# A nanobody against a PqqD family protein

The target is a PqqD family protein from a Deltaproteobacteria bacterium.

Target sequence: MRDPPERRNPVKQECERFSPDTIVQATPGKTFSAVEDEVVILDLEKGTYFALDEVGRFVWERLQAPKGVEELEAAILETYEVEPDVCRNDLLELLADLDRQGLIEIVE

Starting nanobody, numbered sequentially along the chain: QVQLVETGGGLVQPGGSLRLSCTASGFTFSKSIMTWYRQAPGKQRELVAVIFPDPDVTNYTDSVRGRFTISRDNTKNMVYLQMNSLKPEDTAVYYCNVFPSDSWGQGTQVTVSS

Backbone model:
């Protein structure tokens, strides 16, 4: 399960912190595994868990090494039938959610 | 209809070993994430260990890492906790659970005392 997305009144949204050149990676030390077409990520230190759907799992698995936001977007577009604008917006929202939960970190 | 029955607790001296067993029903066990929790007197229940449907994917709280081993047998719908090098601080009622259920069994008491 994951928390619902949040929006902030005119202050920059967390998703605006991710430019196409931004490099991100999964925070080390999380236990995760595939469950059917999803992935479940467990944070034993915080006692929390997160489940990601098929596309989120695809992104999470690639984030086990540093990846650029533009690189992730391109990989999604190559794999799934989705409009580029929808892909970008959904990817940025996903990254913002993961960042809020401490599951990814920006690498420079 | 989740049912969880813990067994194998007992009184043991420090440095000793115990193996806990959990029989589970009411869900698809082989696709489940199984957990062990413990609750010491006057404390909140805490997560001890987790095992995913892939039995090689496990994790432990730091206080038991290297001493406890979680395992599962999908043919018998059982999950186990092998507890070695037991310390008085491990004294608690131990519960298994299927993540993310709010259903709990009665637990099994582990007492480590001189």
């Amino acid at each position: 399960m994951r928390d619902p997305p949040e929006r902030r009144n005119p202050v920059k949204q967390e998703c605006e912190r991710f430019s196409p050149d931004t490099i991100v990676q999964a925070t080390p030390g999380k236990t995760f595994s595939a469950v059917e077409d999803e992935v479940v990520i467990l944070d034993l230190e915080k006692g929390t868990y997160f489940a990601l759907d098929e596309v989120g799992r695809f992104v999470w698995e690639r984030l086990q090494a540093p990846k650029g936001v533009e690189e992730l977007e391109a990989a999604i577009l190559e794999t799934y039938e989705v409009e580029p604008d929808v892909c970008r917006n959904d990817l940025l929202e996903l990254l913002a959610d993961l960042d809020r939960q401490g599951l990814i970190e920006i690498v420079e | 209809q989740v049912q969880l029955v813990e067994t194998g607790g007992g009184l043991v001296q420090p440095g000793g070993s115990l193996r806990l067993s959990c029989t589970a029903s009411g869900f698809t066990f082989s696709k489940s994430i199984m957990t062990w929790y413990r609750q010491a007197p006057g404390k909140q229940r805490e997560l001890v260990a987790v095992i995913f449907p892939d039995p090689d994917v496990t994790n432990y709280t730091d206080s038991v890492r290297g001493r406890f081993t979680i395992s599962r047998d999908n043919t018998k719908n059982m999950v186990y906790l092998q507890m070695n090098s037991l310390k008085p601080e491990d004294t608690a009622v131990y519960y298994c659970n299927v993540f993310p259920s709010d259903s709990w069994g009665q637990g099994t008491q582990v007492t480590v005392s001189s």

All structures and effects on binding described here came from computation rather than experiment.

## Round 1: V57W and N59T

Together, the CDR2 mutations V57W and N59T decreased predicted affinity. V57 had only grazed target T31, F32 and S33, while N59 had hydrogen-bonded to T31 and rested against L44. The variant could not be placed reliably, and either the bulky tryptophan or the missing amide may have been responsible.

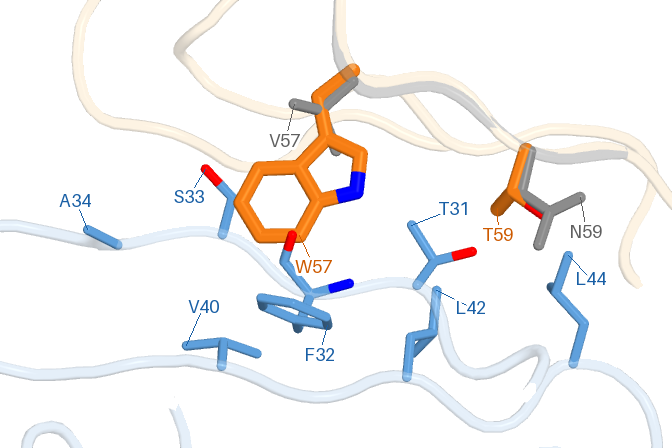
V57W and N59T overlaid on the earlier pose near target T31, S33 and L44, with old side chains gray, new ones orange and target residues blue. In every panel, a dashed line is a polar contact in that particular model; a bond that most other predictions lack is treated as absent in the text.

## Round 2: F99M

With F99M in CDR3, predicted affinity was essentially unchanged, and the starting design remained the running best. The phenylalanine had lain against target V40 and Y49, whereas methionine met L42 and Y49. One hydrophobic contact apparently substituted for another.

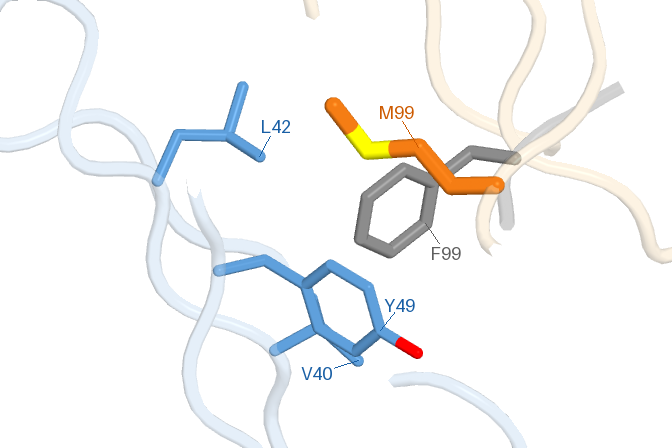
F99M beside target V40, L42 and Y49.

## Round 3: F52L

F52L in CDR2 underperformed in silico. F52 had spanned target T31, F32, S33 and V40, and with leucine the binding mode became uncertain. A smaller, branched side chain probably could not cover this stretch as a flat ring did.

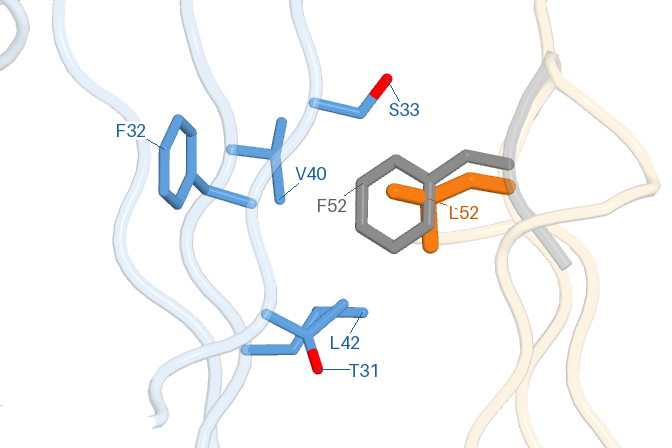
F52L near target T31, F32, S33 and V40.

## Round 4: N59F

The N59F variant was predicted to bind worse. Phenylalanine could not supply the hydrogen bond that N59 had made to target T31, and no dependable pose emerged. Although target L44 offered a hydrophobic neighbor, the position seemed to need a small polar group more.

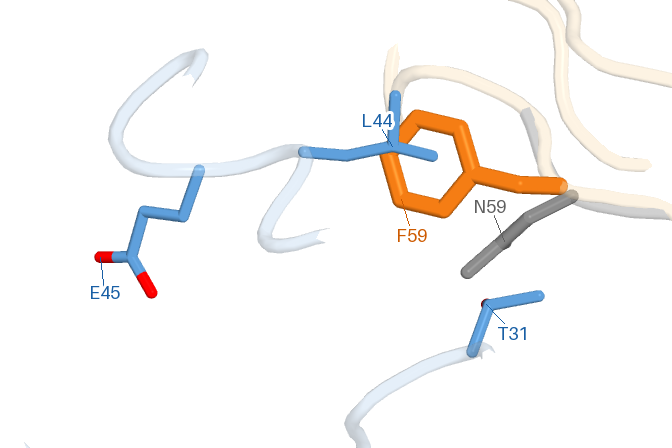
N59F overlaid on the earlier pose beside target T31 and L44.

## Round 5: F52M and V57I

Predicted affinity fell when F52M was combined with V57I. The pair replaced the ring lying across target T31 to S33, enlarged its lightly engaged neighbor, and left the complex poorly defined. Loss of the ring would fit round 3, but the mutations were not separated.

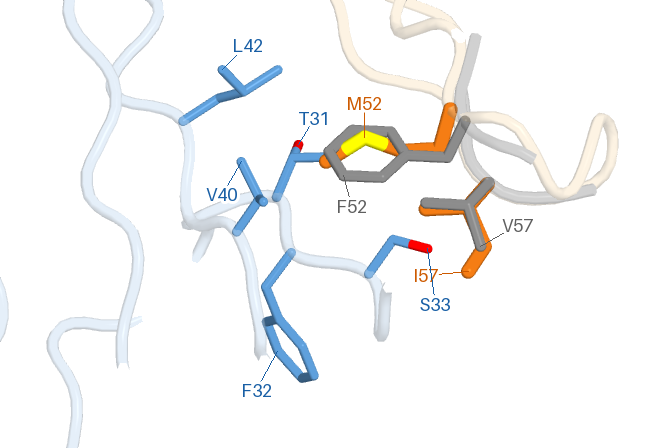
F52M and V57I near target T31, F32, S33 and V40.

## Round 6: M34L and P100K

M34L in CDR1 and P100K in CDR3 together outperformed the starting design in silico and became the running best. Position 34 made no consistent target contact with either residue. P100 had rested on target Y49, whereas K100 just reached the acidic E38.

Binder I33 and V50 now met Y49, and framework L47 moved from target L44 to G47. The lysine may have offered charge complementarity and the leucine may have adjusted the nanobody's core, but neither could be credited alone.

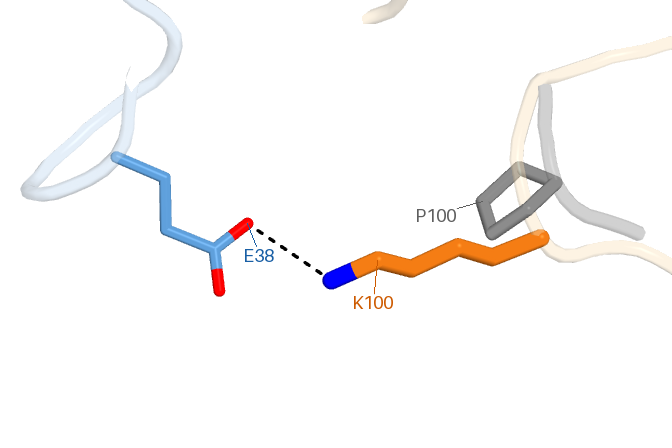
P100K near target E38, with the old binder overlaid on the new pose.

## Round 7: V57H and F99W

V57H with F99W was predicted to bind worse than the new running best. V57 had contacted target S33; histidine added T31 and a hydrogen bond to the F32 backbone. W99 kept V40 and Y49 and also reached A51, while binder L47 gained target L42.

However, binder I33 and V50 lost Y49, and F52 lost V40. The larger side chains may have made their own contacts at their neighbors' expense.

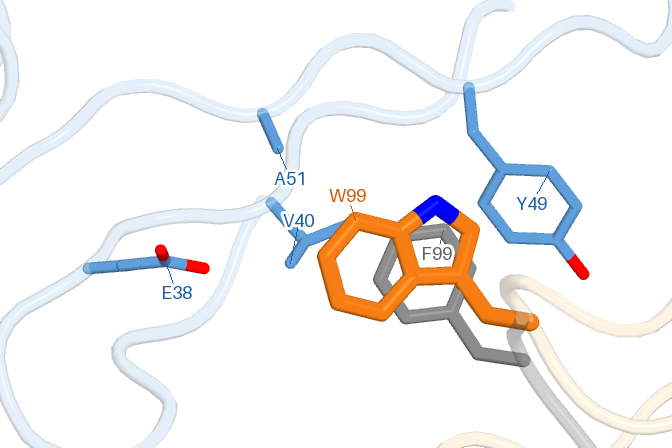
F99W among target E38, V40, Y49 and A51.

## Round 8: T58S and N59W

Pairing T58S with N59W in CDR2 sharply decreased predicted affinity. T58 had only brushed target T31, but N59 had hydrogen-bonded to it and touched L42. The variant had no convincing pose. As in round 4, a large ring had replaced the amide, which was the likelier cause, though T58S may have contributed.

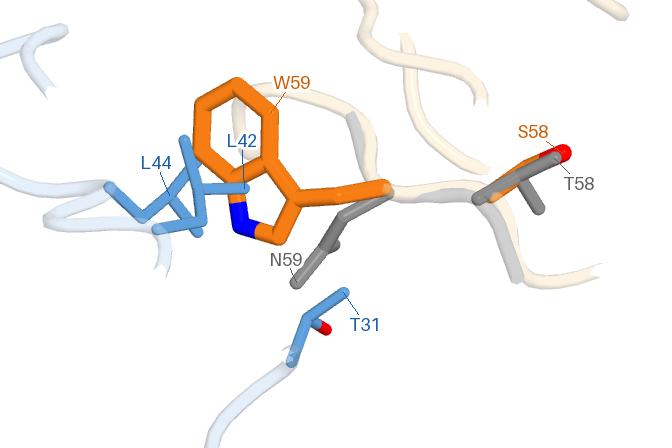
N59W and T58S overlaid on the earlier pose near target T31, L42 and L44.

## Round 9: P53L

P53L in CDR2 lowered predicted affinity. Leucine touched target V35 just as proline had, but binder I33 lost V35 and N59 lost L42, while L47 regained target L44. Proline's compact, rigid ring may have held the loop in a shape that suited the surrounding residues.

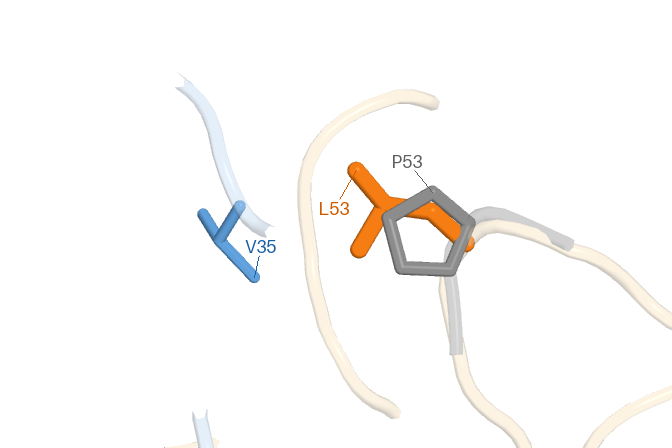
P53L beside target V35.

## Round 10: F52Q

The F52Q variant was predicted to bind much worse. A flexible polar amide replaced the ring that had covered target T31, F32, S33 and V40, and the nanobody could no longer be positioned with confidence. Glutamine presumably offered too little nonpolar surface.

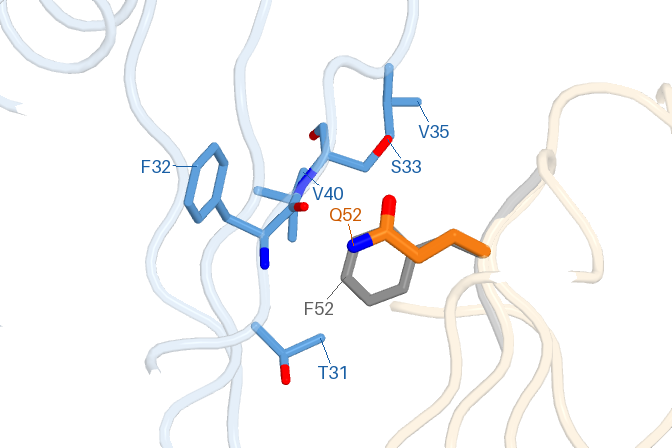
F52Q overlaid on the earlier pose near target F32, S33 and V40.

## Round 11: V50Y

V50Y in CDR2 underperformed by a wide margin in silico. Valine had fitted against target L42 and Y49, while tyrosine gave no trustworthy arrangement of the complex. The space probably suited a small hydrophobic side chain and could not admit a phenol ring.

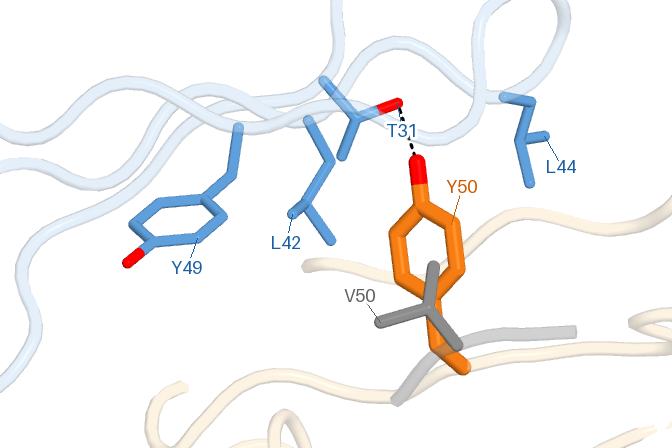
V50Y near target L42, L44 and Y49.

## Round 12: F99M

Tried on the design carrying M34L and P100K, F99M increased predicted affinity and joined the running best. Methionine retained phenylalanine's contacts with target V40 and Y49, while binder I33 lost Y49 and F52 lost T31, so the contacts did not explain the gain. The same mutation had been neutral in round 2, suggesting that its value depended on the background, perhaps the adjacent K100.

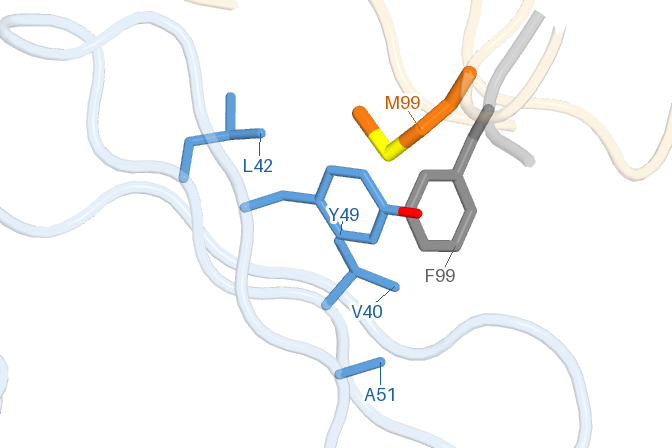
F99M among target V40, L42, Y49 and A51.

## Round 13: F52G and T58D

Predicted affinity dropped steeply with F52G and T58D. Glycine removed the side chain that had lain on target F32, S33 and V40, and aspartate put a charge where T58 had skimmed T31. The pose was left unresolved. Earlier results at position 52 suggested that losing the ring could have been enough.

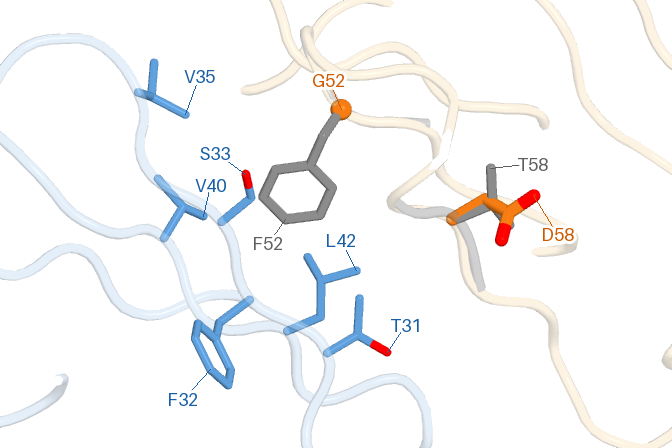
F52G and T58D overlaid on the earlier pose near target T31, F32, S33 and V40.

## Round 14: F52Y

F52Y was predicted to bind far worse. Tyrosine preserved the ring that had met target F32, S33 and V40 and added only a hydroxyl, yet no reliable complex was obtained. Aromatic character alone was apparently insufficient, perhaps because the hydroxyl lacked room or a polar partner.

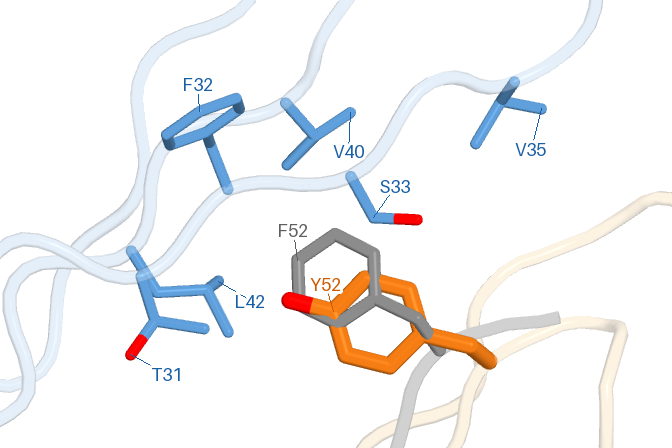
F52Y near target F32, S33, V35 and V40.

## Round 15: I33K

In CDR1, I33K caused a large decrease in predicted affinity. Isoleucine had sat against target V35 and V40, and with lysine the binding mode was unclear. Burying a charge against two valines would probably have been costly.

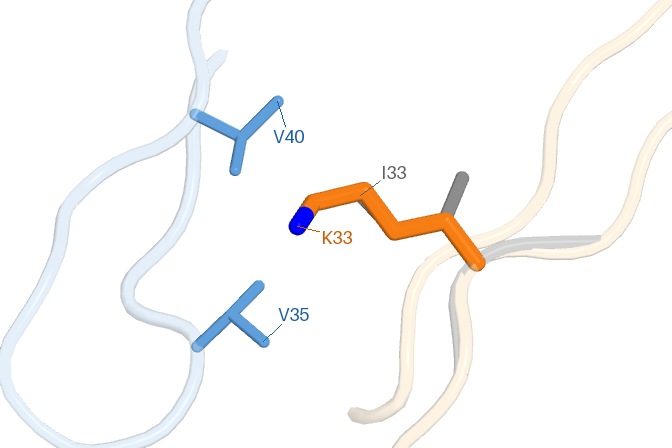
I33K overlaid on the earlier pose beside target V35 and V40.

## Round 16: F52L

Repeated on the current running best, F52L underperformed heavily in silico. The ring's contacts with target F32, S33 and V40 again gave way to an uncertain pose. The mutations acquired since round 3 had apparently not eased the need for phenylalanine.

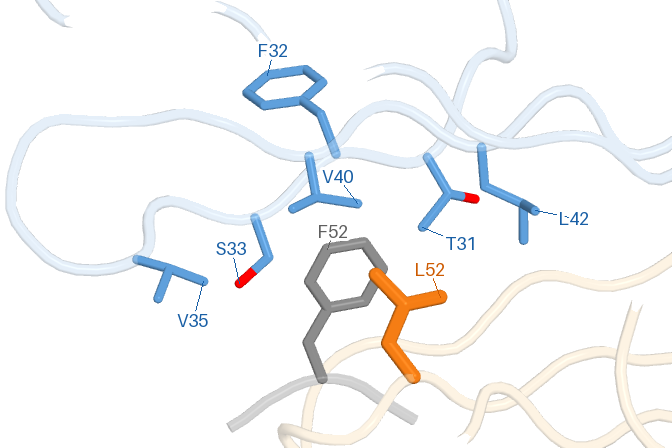
F52L near target F32, S33, V35 and V40.

## Round 17: I33M

Predicted affinity increased greatly with I33M, which was carried into the running best. Isoleucine had contacted target V35 and V40, whereas methionine reached V40 and Y49. Binder F52 and M99 took over V35, and K100 formed a salt bridge with target E38.

A longer, unbranched side chain seems to have let the whole patch settle more closely. Lysine had offered similar reach in round 15, so remaining uncharged was probably essential.

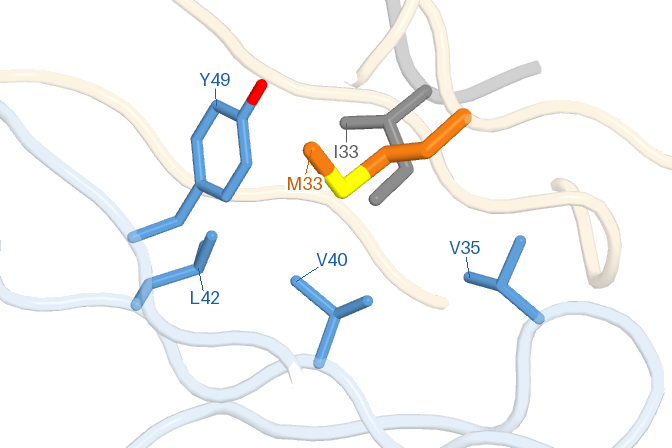
I33M among target V35, V40, L42 and Y49.

## Round 18: V50Y and D54E

The CDR2 pair V50Y and D54E was predicted to bind much worse. V50 had rested on target L42, D54 had lightly touched S33, and the variant yielded no credible pose. V50Y alone had been similarly damaging in round 11, so little could be learned about D54E.

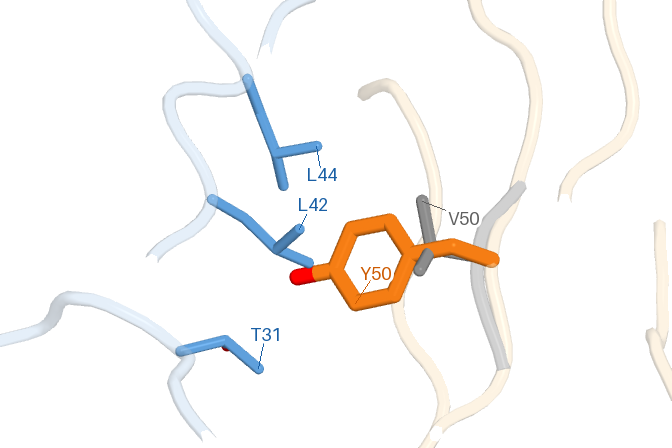
V50Y overlaid on the earlier pose near target T31, L42 and L44.

## Round 19: D54I

D54I markedly decreased predicted affinity. Aspartate had only grazed target S33, and isoleucine made no lasting contact. Binder F52 lost target F32 and V57 lost S33, although L47 gained T48 and N59 gained L42. The aspartate may have mattered mainly by shaping the CDR2 turn, which a branched hydrophobic residue would support poorly.

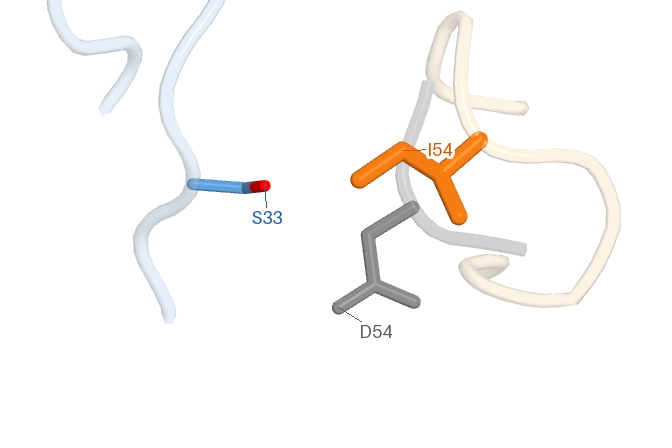
D54I near target S33.

## The final design

The best design overall came from round 17 and carried I33M, M34L, F99M and P100K. It was predicted to bind far better than the starting nanobody, with a confidently modelled interface.

Final sequence: QVQLVETGGGLVQPGGSLRLSCTASGFTFSKSMLTWYRQAPGKQRELVAVIFPDPDVTNYTDSVRGRFTISRDNTKNMVYLQMNSLKPEDTAVYYCNVMKSDSWGQGTQVTVSS

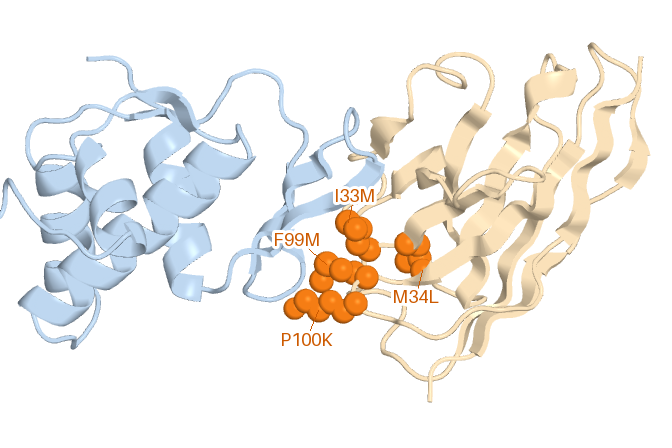
The whole final complex, with the target pale blue, the binder pale orange and side chains that differ from the start as orange spheres.

## What the target wants from a binder

The predictions favored hydrophobic coverage of the target's strand residues V35, V40, L42 and Y49. Flexible, uncharged methionines served well at binder positions 33 and 99, with a small V50 against L42 and a compact P53 against V35. F52 reached F32, S33, V35, V40 and L42 in the final model, and every variant replacing it underperformed.

At the edges, the favored design kept N59 hydrogen-bonded to target T31. K100 paired with target E38 and hydrogen-bonded through its backbone to Y49, although its benefit was never separated from M34L. Binder K31, L47 and V57 added contacts with target E36, G47 and S33, respectively.

The predictions argued against a positive charge at binder position 33, large rings at 50 or 59, leucine at 53 and isoleucine at 54. They favored leaving CDR2 intact and refining the fit through CDR1 and CDR3.